Shaping a two-helix minibinder for a BLUF domain

How does a small protein hold on to a surface full of charge? The site on this target, a BLUF domain-containing protein from Acetobacteraceae, mixes arginines and glutamates with a few methionines and aromatic rings, spread over helices and loops. Its polar groups are already well served by water, so a binder that covers them has to offer something in exchange.

The target sequence is: MRKAPLCRLVYVSRSALSGSAAENEREVMQILNASRRNNTRDGITGALLFSEDCFAQVLEGSRAAVEKVFERIQIDERHRGTVVLACDPAPAREFGEWAMAYVGREAAREAHYAQFTRENRAAIASQEVLGLLRGAIARTSAA

The starting binder, 64 residues long, is: SRESERRLAELQAEINREIREAYEAALEESEELGLTEEEFYRLYGEAVEEIDRKYAASIEEVLR

Folding the sequences together gives this model.
């Protein structure tokens, strides 16, 4: 398989879901299903985190594909206040085995929007988000 | 509820594992057949859609 140049984008946003816990989780599952379909079509891999008050996500793929998906993400009304924590060239995929891995409240209980959006902390917040995603994925491998 | 969250997390862990396995299988086939990037992602995407369908009822049951 030939490799294209990769971009890795990490963002956080504040959840705008306002239903019951079950309704909100259903909405998140619909987001995941759509993301998995669209991302595999567009050659994007990554992981999505949902806590009570925030979404965070890593997207890996060609710059054009990542930009296209992120434009759609920015206008989605189920969240607001989207902040890009990192958008850098990447030498290799870190989440390449995942159309979109999911990290929910059980593993992301302490993830809060305010922590990730403090002034002058984007690089640190990006690594904190990536650390949470890496840890959850390692647990699902359970080897 | 906490129980629902735990059960959902377990289902998503299973889904995540199956998606990883589907990726590895598609990559192996791509190397054997010399698939283009477009052909690879079509093959991988079909497998992911099947996994999502496989787990749809289980997720709905947990959320009920």
């Amino acid at each position: 398989m030939r490799k294209a140049p990769l971009c890795r984008l990490v963002y956080v946003s504040r959840s705008a879901l306002s239903g019951s816990a079950a309704e909100n989780e259903r909405e998140v599952m619909q987001i995941l299903n759509a993301s998995r379909r669209n991302n595999t079509r567009d050659g994007i891999t990554g992981a999505l985190l949902f806590s009570e008050d925030c979404f965070a996500q890593v997207l890996e793929g060609s710059r054009a594909a990542v930009e296209k998906v992120f434009e759609r993400i920015q206008i989605d009304e189920r969240h607001r206040g989207t902040v890009v924590l990192a958008c850098d060239p990447a030498p290799a995929r870190e989440f390449g085995e995942w159309a979109m891995a999911y990290v929910g409240r059980e593993a992301a209980r302490e993830a809060h929007y305010a922590q990730f959006t403090r002034e002058n902390r984007a690089a640190i917040a990006s690594q904190e988000v990536l650390g949470l995603l890496r840890g959850a994925i390692a647990r699902t491998s359970a080897a | 509820s906490r129980e629902s969250e735990r059960r959902l997390a377990e289902l998503q862990a299973e889904i995540n594992r199956e998606i990883r396995e589907a990726y590895e299988a598609a990559l192996e086939e791509s190397e054997e057949l010399g698939l283009t990037e477009e052909e690879f992602y079509r093959l991988y995407g079909e497998a992911v859609e099947e996994i999502d369908r496989k787990y749809a009822a289980s997720i709905e049951e947990v959320l009920r």

All the structures and effects described here come from computer prediction of the interface, and none has been confirmed by experiment. The starting binder has no reliable placement on the target. It serves as the current lead until a candidate outranks it, and each candidate is made from the current lead and compared with it. Replacements are always in the binder.

What happens with N16→Y in the first helix and V48→K in the second?

Result: The candidate ranks worse, and the starting binder stays. One replacement adds a large ring and the other a positive charge, but neither design settles into a dependable pose, so contacts cannot explain the difference.

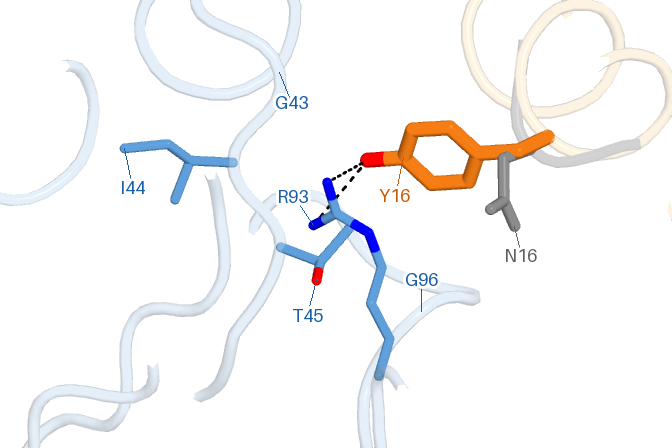
N16→Y near target I44, T45 and R93, with the old binder laid onto the new pose, the old side chain gray, the new one orange and target residues blue. Here and below, any dashes link polar atoms that lie close in one sampled model; the text follows the consensus of the predictions, so the two can differ.

How do E60→R and L63→M fare, near the end of the second helix?

Result: Binding is predicted to weaken. The pair reverses a charge and trades a branched side chain for a flexible one. With the binder's position still uncertain, the cause is unclear.

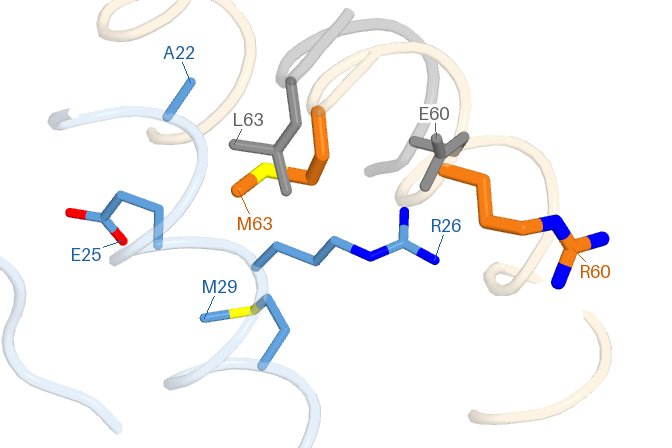
E60→R and L63→M beside target A22, E25, R26 and M29.

What about shortening two side chains in the first helix, with Q12→N and I15→V?

Result: This candidate ranks far better and becomes the current lead, carrying both replacements forward. The binder now has a well-defined pose, in which its N12 rests against target Y102 and its V15 just grazes target R36. Each side chain is one carbon smaller, which may let the helix sit closer, though neither replacement can be credited alone.

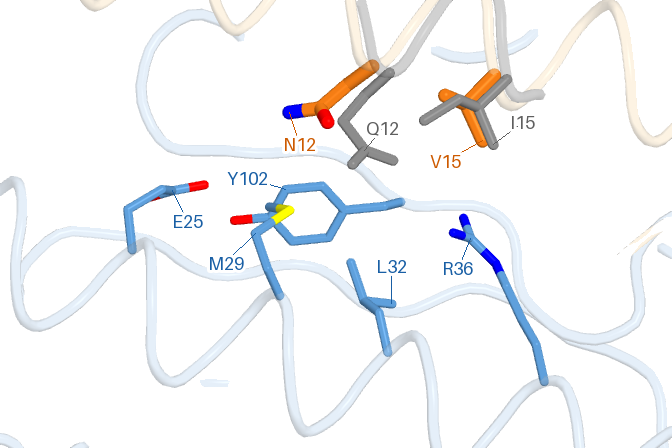
Q12→N and I15→V with target M29, L32, R36 and Y102.

What follows from L8→R together with V15→I, both in the first helix?

Result: The pair is predicted to be severely damaging, and the pose becomes uncertain again. In the current lead, binder L8 lies against target E25, so arginine might seem a natural partner. Its charge may fit poorly there, or restoring isoleucine may crowd target R36.

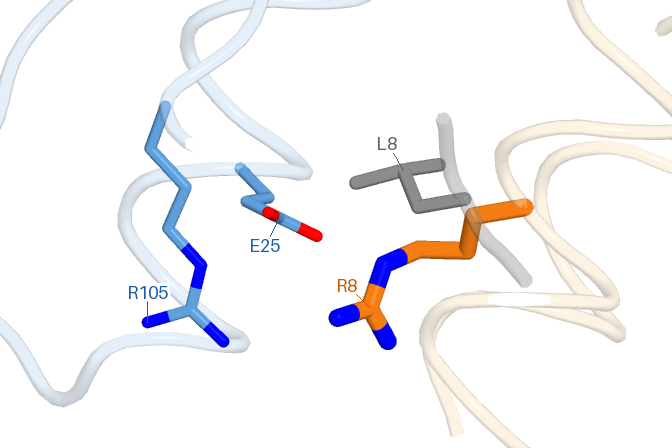
L8→R near target E25 and R105.

How does the binder respond to R20→D in the first helix and D52→E in the second?

Result: Affinity is expected to fall sharply. Before the replacements, binder R20 lies against target E97 and W98 and hydrogen-bonds to S141, while binder D52 forms a salt bridge with target R36. Afterward there is no trustworthy pose. Putting an acid near target E97 is a plausible cause, although the longer side chain at 52 may contribute.

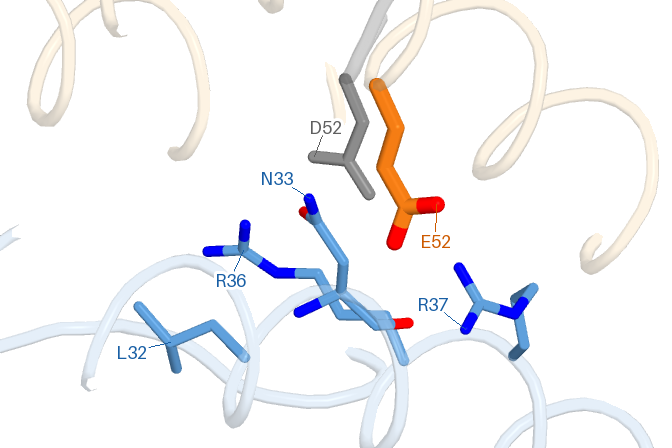
D52→E among target L32, N33, R36 and R37.

And if R20→D comes with N16→A, one helical turn away?

Result: It ranks far worse, with no clear placement. In the current lead, binder N16 hydrogen-bonds through its backbone to target W98 and also bonds to the backbone of target Y102. Alanine has no side-chain amide to offer, but the charge reversal at 20 could also account for the loss.

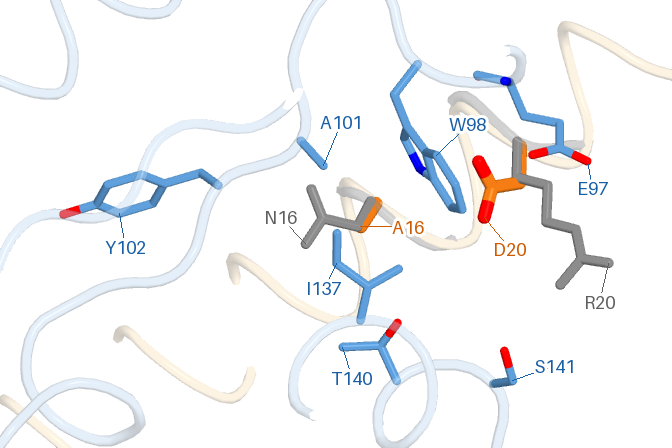
N16→A and R20→D, laid onto the earlier design's pose, near target E97, W98, Y102 and S141.

What do R6→K and E60→Q do, at opposite ends of the chain?

Result: They are predicted to weaken binding greatly. Binder R6 leans on target E106 and binder E60 pairs with target R26, whereas neither new residue keeps a steady contact. Binder L63 also leaves target A22, suggesting that the salt bridge helps hold down the end of the second helix.

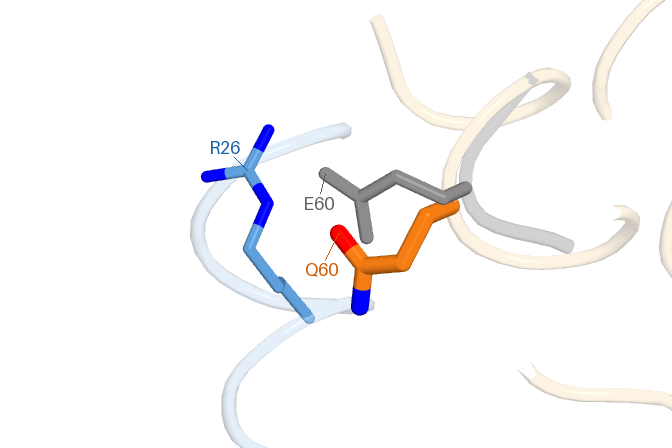
E60→Q beside target R26.

Where do L8→N in the first helix and G45→T in the second leave the design?

Result: It ranks far below the current lead and has no reliable pose. Asparagine puts a short polar group where leucine meets target E25, while threonine adds a branched side chain where glycine skims target T40. Lost packing and new crowding are both possible.

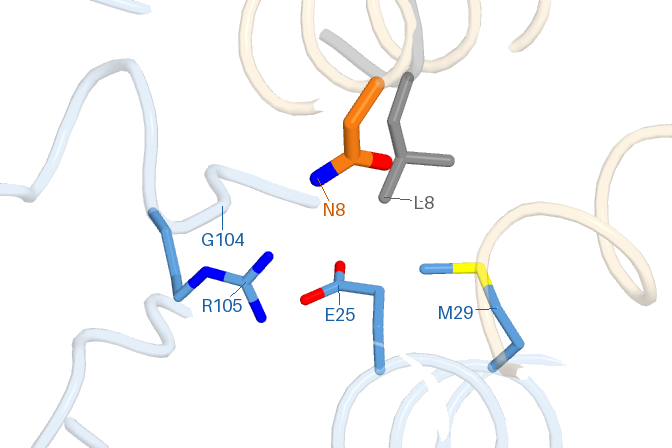
L8→N, laid onto the earlier design's pose, with target E25, M29, G104 and R105.

What is the effect of E5→A and N16→T along the first helix?

Result: A large drop in affinity is expected, and the binder's position is no longer clear. Alanine cannot make the salt bridges that binder E5 forms with target R105 and R109. Threonine is polar, but may lack asparagine's reach toward the backbone of target Y102.

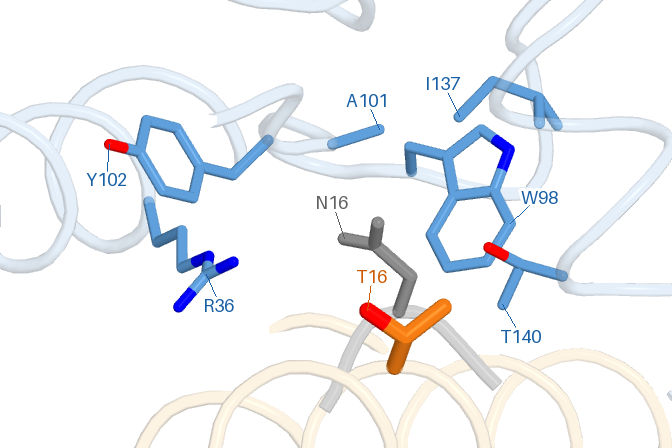
N16→T near target R36, W98, A101 and Y102.

Suppose one side chain shrinks and another grows, with I19→V and D52→E?

Result: The candidate ranks far worse. Binder I19 touches both target R36 and W98, but valine reaches only W98. Glutamate at binder position 52 lies against target N33 and R36 without the salt bridge that aspartate makes. Both replacements loosen the hold on R36, which may explain why such modest changes cost so much.

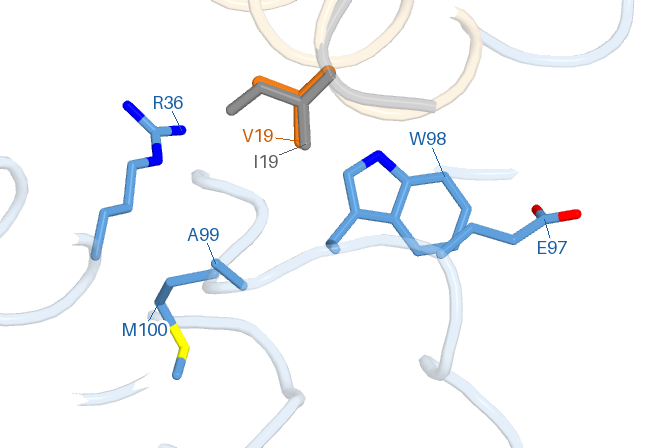
I19→V with target R36, E97, W98 and M100.

What comes of E5→D in the first helix and Y41→E in the second?

Result: The pair is predicted to strengthen binding, and both replacements pass into the current lead. The pose shifts. Binder D5 gives up glutamate's salt bridges and instead hydrogen-bonds to the backbone of target R105, E106 and A107. Aspartate suits such a spot, where a loop enters a helix and backbone NH groups are typically exposed.

Meanwhile, binder E41 forms a salt bridge with target R41, replacing tyrosine's contacts with target T40 and G43. Binder L8 moves from target E25 to the more hydrophobic M29 and Y102, as binder N12 leaves Y102. The gain could come from either replacement or from the overall resettling.

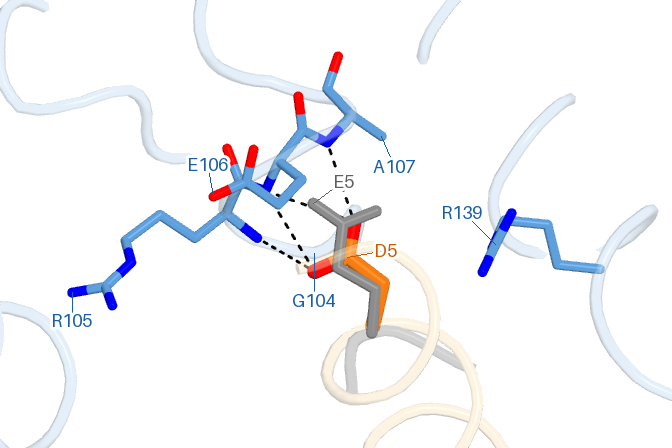
E5→D, with the old binder laid onto the new pose, beside target G104, R105, E106 and A107.

How does the first helix take D5→E with N16→P?

Result: This is predicted to be highly damaging. Glutamate loses aspartate's backbone bonds and sits near the like charge of target E106. Proline still touches target W98 but drops the bonds that binder N16 now makes to the backbone of target E97 and A99, and it may distort the helix. The pose shifts, and binder L8 leaves target M29.

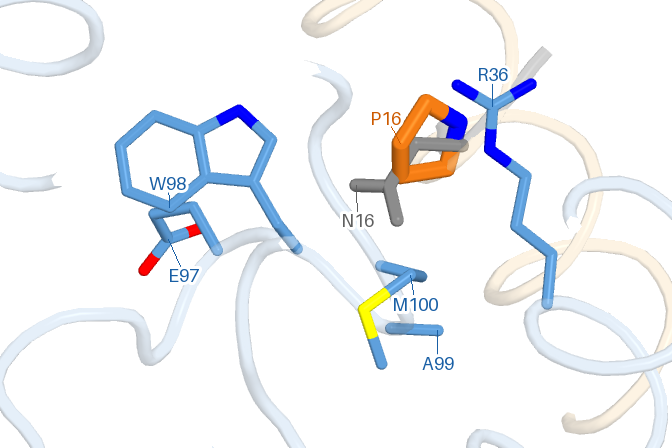
N16→P near target E97, W98, A99 and M100.

What if N16→A is paired with Y44→F in the second helix?

Result: Predicted binding is much weaker, and no dependable pose emerges. Binder Y44 rests on target R37 and hydrogen-bonds to its backbone. Removing that hydroxyl along with the amide of binder N16 probably releases a polar attachment on each helix.

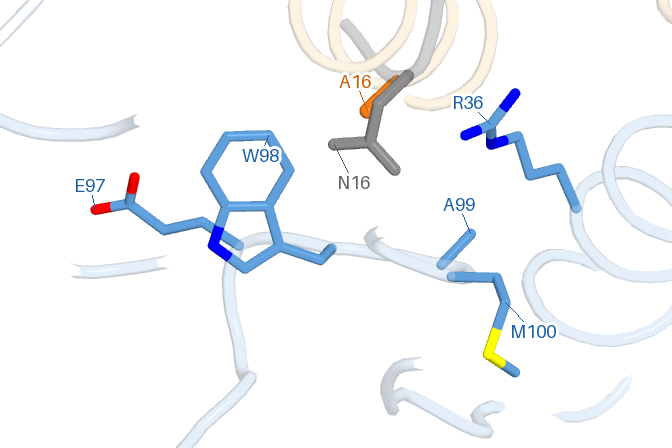
N16→A with target R36, E97, W98 and A99.

How do A9→Q and Y44→D, one in each helix, compare with the current lead?

Result: They rank far worse, leaving the placement uncertain. Binder A9 only brushes target W98 and T140, and glutamine may be too large there. Aspartate could attract target R37 in principle, but has neither tyrosine's reach nor its broad packing surface.

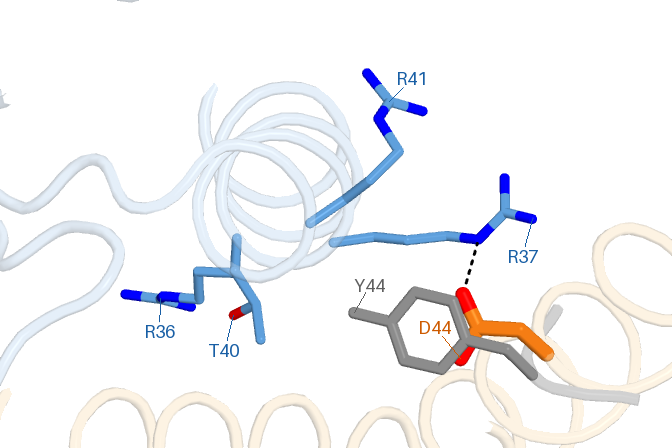
Y44→D among target R36, R37, T40 and R41.

What does adding two aromatic side chains, I19→W and G45→Y, do?

Result: It is expected to reduce affinity steeply. Binder I19 fits against target R36 and T40, and binder G45 lightly touches target R37. Large rings may not fit against this target helix, though without a credible pose that remains an inference.

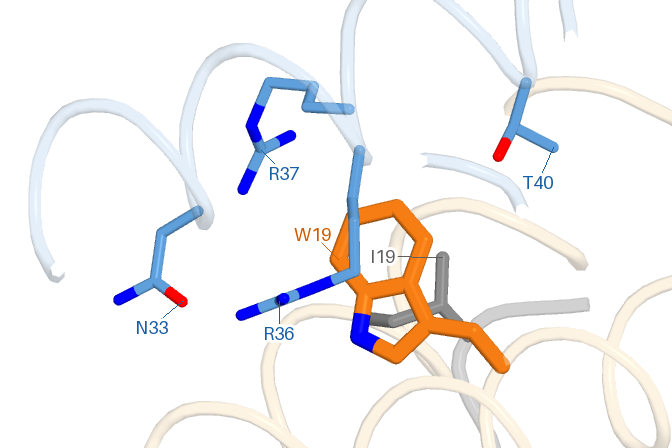
I19→W beside target N33, R36, R37 and T40.

What about two flexible side chains, I19→M and Y44→Q?

Result: The candidate ranks much worse. Methionine keeps target R36 but exchanges T40 for W98, while glutamine loses tyrosine's hold on target R37 and scarcely reaches T40. The disturbance spreads: binder L8 slips from target M29 and Y102 back to E25, and binder D5 loses its bond to the backbone of target R105.

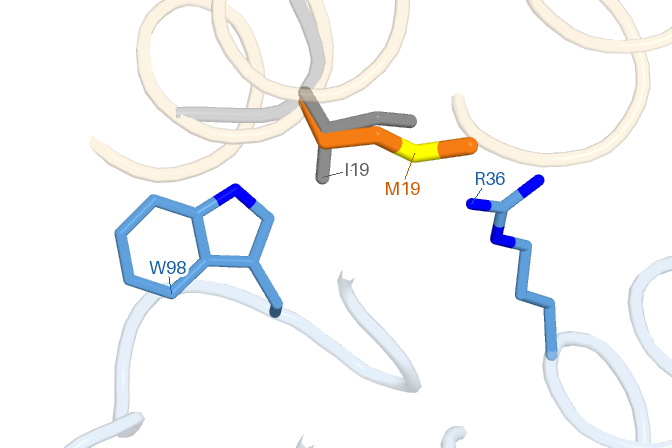
I19→M, with the old binder laid onto the new pose, near target R36 and W98.

How do R20→E in the first helix and G45→Q in the second turn out?

Result: They are predicted to weaken binding. The salt bridge from binder R20 to target E97 gives way to a glancing contact between like charges, and binder V15 and I19 lose their packing against target R36 and T40, respectively. Glutamine, like glycine, hardly touches target R37, so the charge reversal seems the likelier cause, though it is not tested alone.

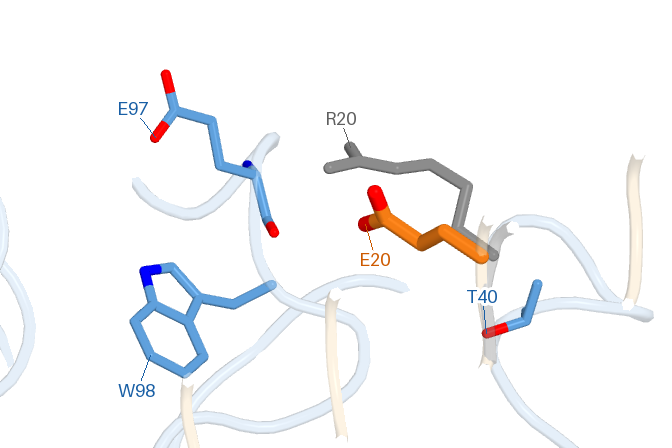
R20→E with target T40, E97 and W98.

What happens with R17→K in the first helix and L63→R near the chain's end?

Result: The pair ranks far worse and has no settled pose. Binder R17 makes no lasting target contact, whereas binder L63 lies against target E25 and R26. Arginine at 63 may spoil that packing and repel R26, although an indirect effect of the lysine is possible.

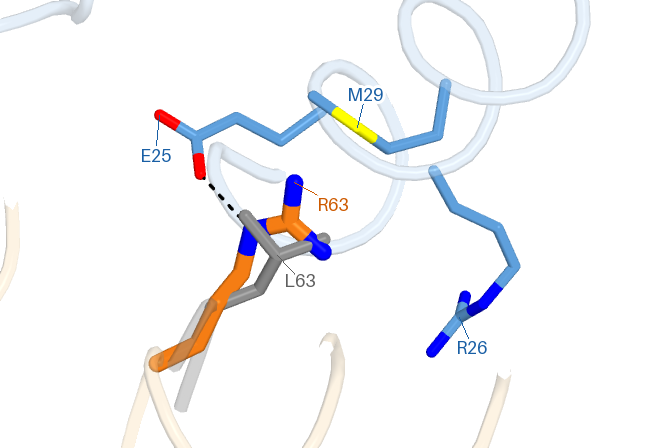
L63→R near target E25, R26 and M29.

What do E41→D and Y44→F do within the second helix?

Result: Affinity is expected to decline, and the current lead stands. The shorter aspartate only grazes target R37 and R41, losing the salt bridge. Phenylalanine rests against target R37 and T40 but has no hydroxyl for the backbone bond. Charge and ring shape are preserved, so the missing polar links probably matter.

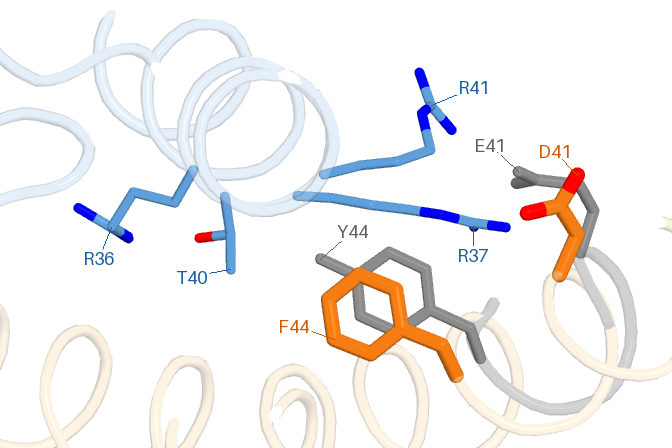
E41→D and Y44→F beside target R36, R37, T40 and R41.

The best design overall carries E5→D, Q12→N, I15→V and Y41→E. It ranks far better than the start and has a confidently predicted interface. Its sequence is: SRESDRRLAELNAEVNREIREAYEAALEESEELGLTEEEFERLYGEAVEEIDRKYAASIEEVLR

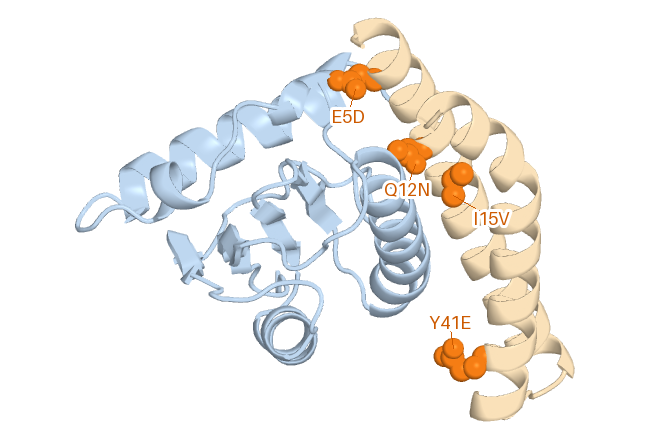
The whole final complex, with the target pale blue, the binder pale orange and side chains that differ from the start as orange spheres.

For this target, the predictions favor polar side chains of the length needed to reach exposed backbone. Binder D5 bonds to target R105 through A107, binder N16 to target E97 and A99, and binder Y44 to target R37. Complementary charges surround these links, with binder R20, E41 and E60 meeting target E97, R41 and R26, respectively.

For packing, the predictions favor moderately sized hydrophobic residues: binder L8 against target M29 and Y102, binder V15 and I19 along target R36, and binder L63 against target E25 and R26. The short amide of binder N12 adds a hydrogen bond to target R36.

Because the replacements come in pairs, advice on any single position is provisional. Still, the predictions argue against an acid at binder position 20, polar or charged residues in place of L8, arginine at 63, bulky rings at 19 and 45 together, and giving up the amide of N16 or the hydroxyl of Y44. Even a replacement that keeps its charge deserves care, since one carbon more or less can change which partner it reaches.